Substitutions in an antibody Fv against a Lactobacillus rhodanese domain-containing protein

The target was a rhodanese domain-containing protein from Lactobacillus, or possibly one domain of it: MHKISTKTLKKILLDNPNIHLIDVRTPIEFAFGHVPESINFPVEEINQFNFPKDDKYYFICHAGSRAKHACNQLQKRGYTNITHVTDGFSSWNGEVESGF

The starting Fv, with heavy (HC) and light (LC) chains each numbered sequentially, was: VH: DVQLQESGPSLVKPSQTLSLTCSVTGDSITSDFWSWIRKFPGNRLEYMGYVYYTGKVYYNPSLKSRISITRDTSKNQYYLDLNSVTTEDTATYYCANGPGEYWGQGTLVTVSA VL: DIVLTQSPATLSVTPGNSVSLSCRASQSVGLYMHWYQQKSHESPRLLIKYVDKLESGIPSRFRGRGRGTRFRLSINSVETEDFGMYFCQQDRTLPATFGGGTKLEIK

All structures were computer models, and every effect on binding was predicted from them rather than measured.

Round 1 tried HC Y53R and gave a predicted loss. HC Tyr53, in CDR-H2, had rested against target His62, whereas the arginine variant could not be placed reliably. A flat ring may suit that histidine better than a flexible, charged chain. The starting Fv remained the best design so far.

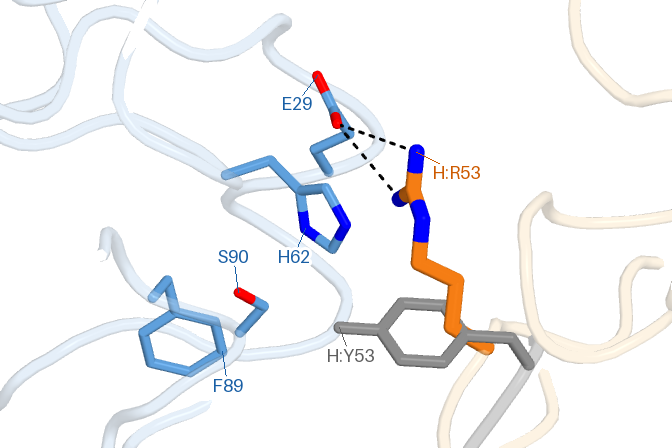
HC Y53R near target Glu29, His62, Phe89 and Ser90, with the old side chain gray, the new one orange and target residues blue. These views use one predicted model apiece and draw its polar contacts as dashes; a bond that most other predictions lack is treated as absent in the text.

In round 2, HC F33L left predicted binding about the same and was not kept. HC Phe33, in CDR-H1, had touched target Ile28, Glu29 and Phe32, while leucine reached only Phe32. That nonpolar contact was perhaps the one that mattered most here.

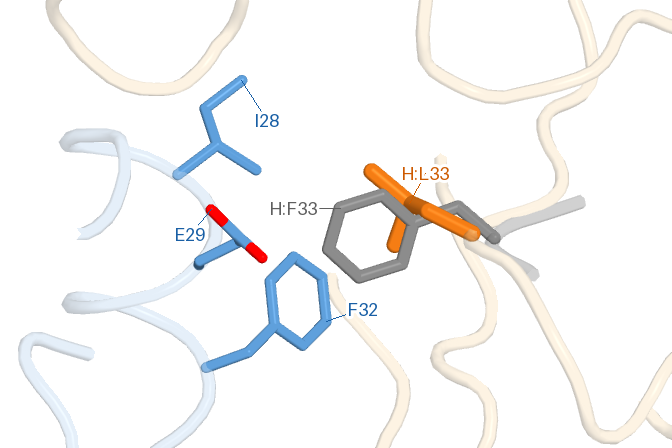
HC F33L with target Ile28, Glu29 and Phe32.

HC Y58N, in round 3, caused a large predicted loss. HC Tyr58, in CDR-H2, had lain against target Phe32 and Phe100. The variant's binding geometry was uncertain, but a small, polar asparagine probably could not cover those phenylalanines as an aromatic ring had.

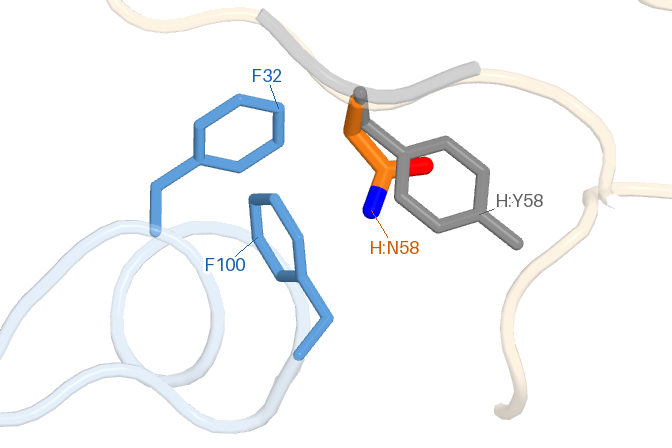
HC Y58N, overlaid on the earlier pose, with target Phe32 and Phe100.

Round 4 introduced LC L94K, and the predicted loss was large. LC Leu94, in CDR-L3, had nestled against target Ile28 and Phe100; with lysine, no dependable arrangement emerged. Burying a charge among hydrophobic side chains is costly, which likely explained the result.

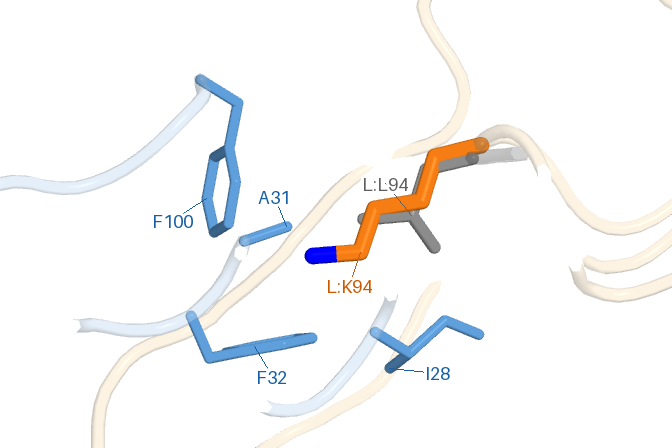
LC L94K, overlaid on the earlier pose, with target Ile28, Ala31, Phe32 and Phe100.

Round 5 tested HC Y58D, which brought a large predicted loss. The tyrosine's packing against target Phe32 and Phe100 gave way to an unsettled model. Aspartate and neutral asparagine had both fared badly, suggesting that the missing ring, more than the added charge, was the problem.

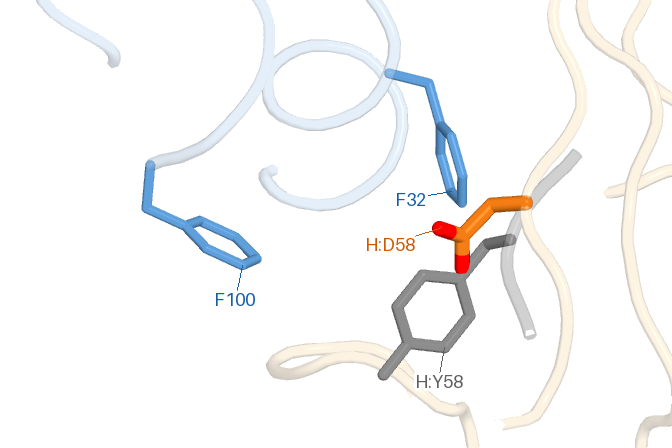
HC Y58D with target Phe32 and Phe100.

With LC D91S, round 6 produced no appreciable predicted change. LC Asp91, in CDR-L3, had leaned on target Ile28, which the shorter serine only grazed. Elsewhere, LC Tyr32 gained a hydrogen bond to target Glu45 and LC Tyr50 met target Glu44, possibly compensating. The substitution was not carried forward.

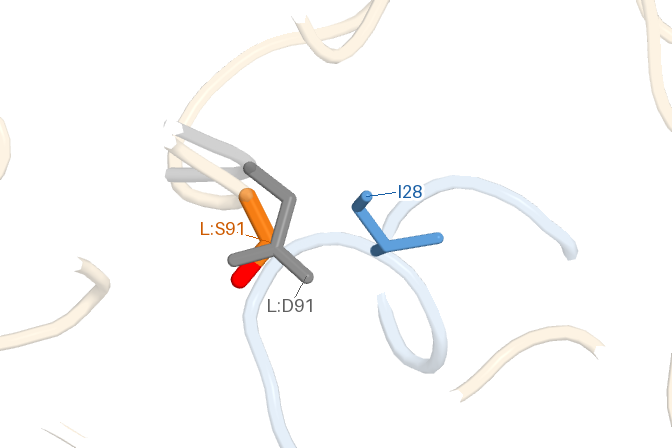
LC D91S with target Ile28.

Round 7 combined HC F33Y with HC Y52R, for a large predicted loss. HC Phe33 and HC Tyr52, the latter in CDR-H2, had both pressed on target Phe32, and neither replacement could be located with confidence. Adding a hydroxyl and a charge beside that ring may have spoiled a nonpolar pocket, though their effects could not be separated.

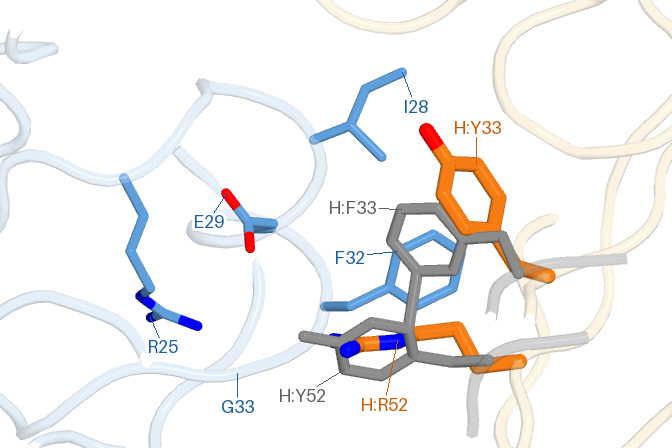
HC F33Y and HC Y52R with target Arg25, Ile28, Glu29, Phe32 and Gly33.

HC Y53H and HC Y58E together led to a large predicted loss in round 8. HC Tyr53 had met target His62, and HC Tyr58 target Phe32 and Phe100; the new contacts were unresolved. Given rounds 3 and 5, glutamate at HC position 58 was plausibly enough to explain the loss, leaving the histidine's effect unknown.

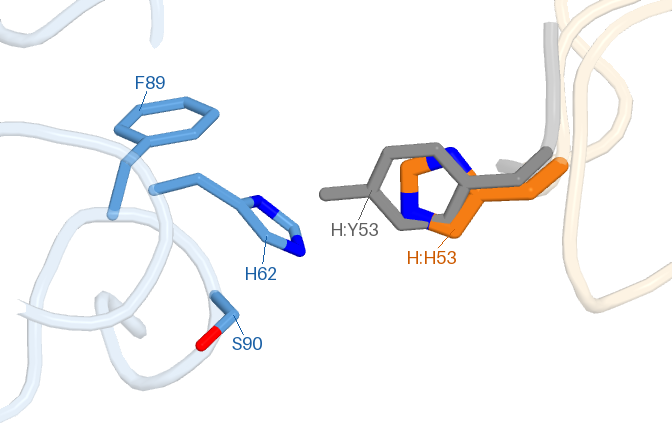
HC Y53H, overlaid on the earlier pose, with target His62, Phe89 and Ser90.

Round 9 paired HC Y52F with LC Y32R and showed a large predicted loss. LC Tyr32, in CDR-L1, had covered target Pro27 and Pro42 and hydrogen-bonded to target Glu44. The variant yielded no trustworthy complex. Because HC Y52F preserved a ring for target Phe32, arginine beside the prolines seemed the likelier cause, although neither substitution was tested alone.

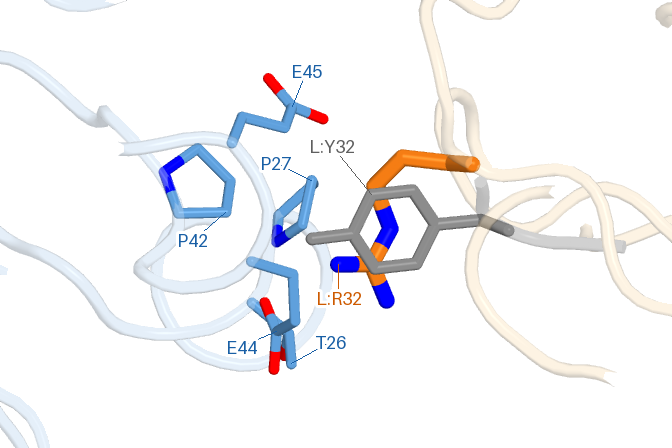
LC Y32R with target Thr26, Pro27, Pro42, Glu44 and Glu45.

In round 10, HC Y53Q and LC Y32D resulted in a large predicted loss. They removed the rings facing target His62 and target Pro27 and Pro42, respectively, and left the Fv's placement in doubt. Aspartate might also have been repelled by target Glu44 and Glu45, but either substitution could have contributed.

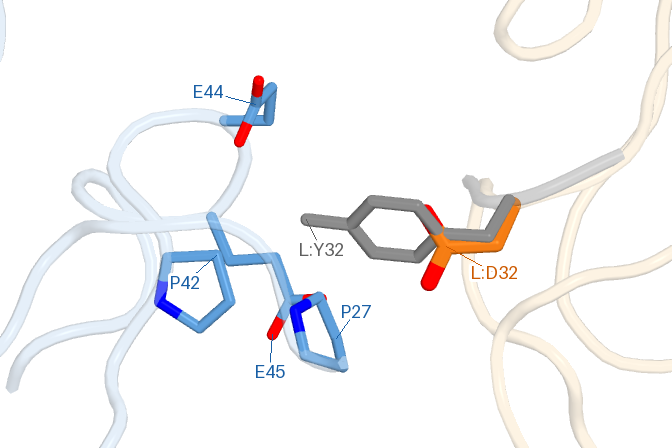
LC Y32D, overlaid on the earlier pose, with target Pro27, Pro42, Glu44 and Glu45.

Round 11 joined HC F33Y to LC L31R, and a predicted loss followed. HC Phe33 had contacted target Ile28, Glu29 and Phe32, and LC Leu31, in CDR-L1, target Glu44. Arginine near a glutamate might have been expected to help, and without a reliable model of the variant, the contacts did not explain the loss.

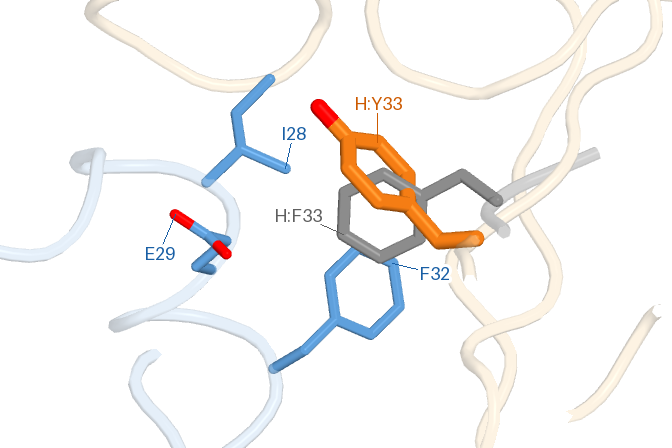
HC F33Y with target Ile28, Glu29 and Phe32.

LC L31S, in round 12, was predicted to be roughly neutral and was set aside. The leucine's contact with target Glu44 was exchanged for a backbone hydrogen bond to target Glu45. A bulky nonpolar side chain therefore seemed dispensable at this acidic part of the site.

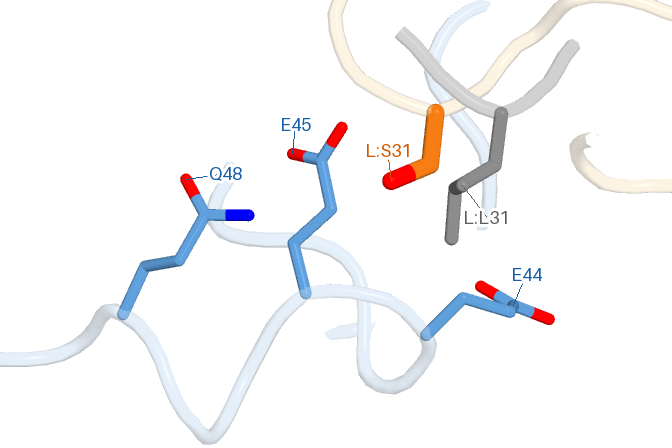
LC L31S with target Glu44, Glu45 and Gln48.

Round 13 made the substitution HC F33T, at a predicted loss. Phenylalanine had spanned target Ile28, Glu29 and Phe32, but the threonine's contacts could not be established. Since leucine had been tolerated, threonine was probably too short or too polar to lie well against target Phe32.

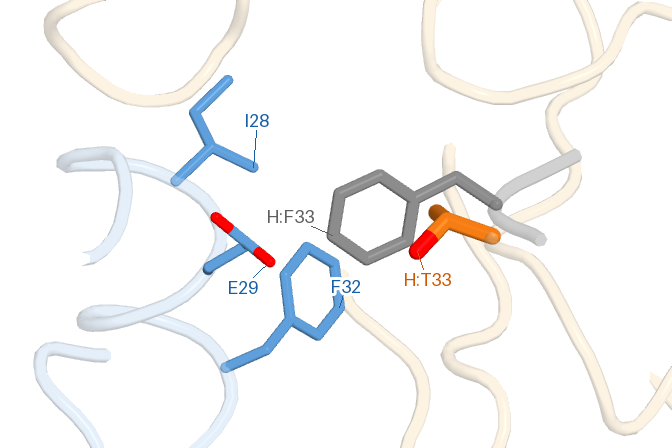
HC F33T with target Ile28, Glu29 and Phe32.

For HC V57M in round 14, the prediction was essentially unchanged, and valine stayed. Both residues at this CDR-H2 position merely brushed target Phe32 and Phe100, so methionine's extra length apparently found nothing more to grip.

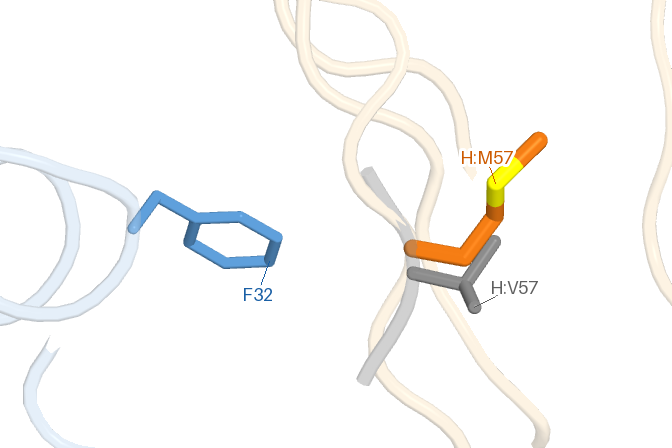
HC V57M with target Phe32.

Round 15 coupled HC K56T with HC V57F and incurred a large predicted loss. HC Lys56, in CDR-H2, had lain against target Phe32 and Phe100, presumably through its long hydrocarbon stem, while HC Val57 had hardly reached them. No clear binding mode was found for the variant. Threonine may have fallen short, or phenylalanine may have crowded the loop. The starting Fv was still the best design so far.

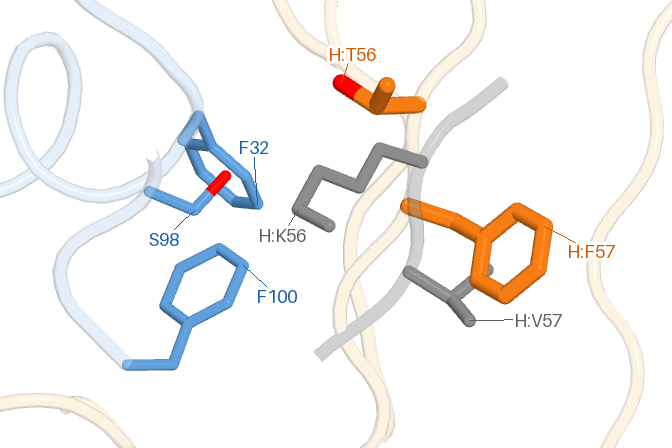
HC K56T and HC V57F with target Phe32, Ser98 and Phe100.

In round 16, HC E101D and LC Y32M gave a large predicted gain and were both carried into the new best design so far. LC Met32 lost the tyrosine's hydrogen bond to target Glu44, but kept the contacts with target Pro27 and Pro42 and added Glu45. Nearby, LC Leu31 gained a backbone hydrogen bond to target Glu45, and LC Tyr50, in CDR-L2, settled against target Glu44. Flexible, nonpolar methionine may have covered the prolines while letting the light chain fit more closely. Neither glutamate nor aspartate at HC position 101, in CDR-H3, touched the target consistently, but an indirect effect on loop shape was possible, so the gain belonged to the pair.

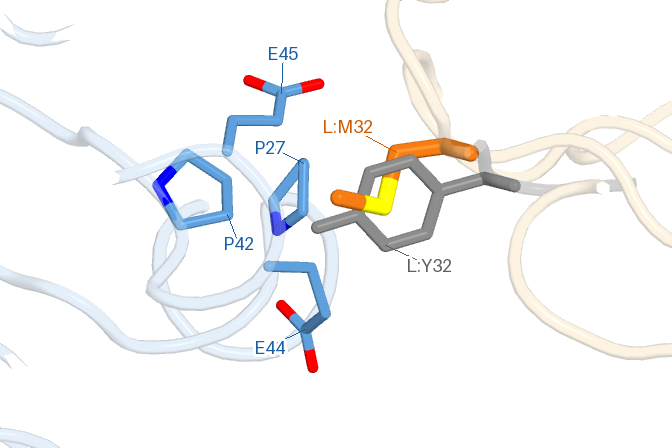
LC Y32M with target Pro27, Pro42, Glu44 and Glu45.

Round 17 applied HC F33L to that design, yielding a predicted gain, and the substitution was kept. As in round 2, leucine held on to target Phe32 and gave up target Ile28 and Glu29. These contacts did not explain why a formerly neutral substitution now helped; perhaps the smaller side chain better suited the interface left by round 16.

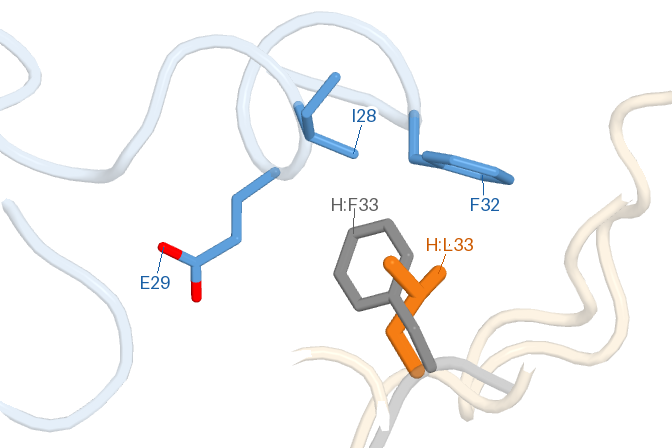
HC F33L with target Ile28, Glu29 and Phe32.

The best design overall carried HC F33L, HC E101D and LC Y32M. It showed a large predicted gain over the start, with moderate confidence in its modelled interface. Its sequence was: VH: DVQLQESGPSLVKPSQTLSLTCSVTGDSITSDLWSWIRKFPGNRLEYMGYVYYTGKVYYNPSLKSRISITRDTSKNQYYLDLNSVTTEDTATYYCANGPGDYWGQGTLVTVSA VL: DIVLTQSPATLSVTPGNSVSLSCRASQSVGLMMHWYQQKSHESPRLLIKYVDKLESGIPSRFRGRGRGTRFRLSINSVETEDFGMYFCQQDRTLPATFGGGTKLEIK

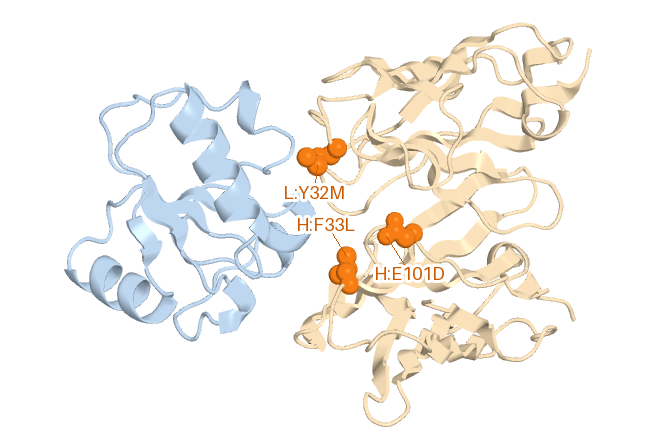
The final complex, with the target pale blue, the binder pale orange and side chains that differ from the start as orange spheres.

Taken together, the predictions favored broad nonpolar cover for target Phe32, Phe100 and Ile28. In the final model, HC Leu33, Tyr50, Tyr52, Lys56 and Tyr58 surrounded target Phe32, with the last two also reaching target Phe100, while LC Leu94 bridged target Ile28 and Phe100. Single substitutions supported an aromatic ring at HC position 58, a hydrophobic residue at LC position 94, and tyrosine over arginine at HC position 53, facing target His62. HC position 33 appeared to need a sizeable nonpolar side chain, with leucine ahead of phenylalanine only alongside the round 16 pair.

Around target Pro27, Pro42, Glu44 and Glu45, the predictions favored an uncharged side chain at LC position 32, best of all methionine accompanied by HC Asp101, although this position was only ever changed in pairs. The glutamates were engaged by LC Leu31, Met32 and Tyr50, and by a salt bridge from LC Arg92 to target Glu45. Serine at LC position 31 or 91 and methionine at HC position 57 were tolerated without benefit. The main thing to avoid, by these predictions, was trading side chains that covered the target's rings and hydrophobic surface for charged or small polar ones.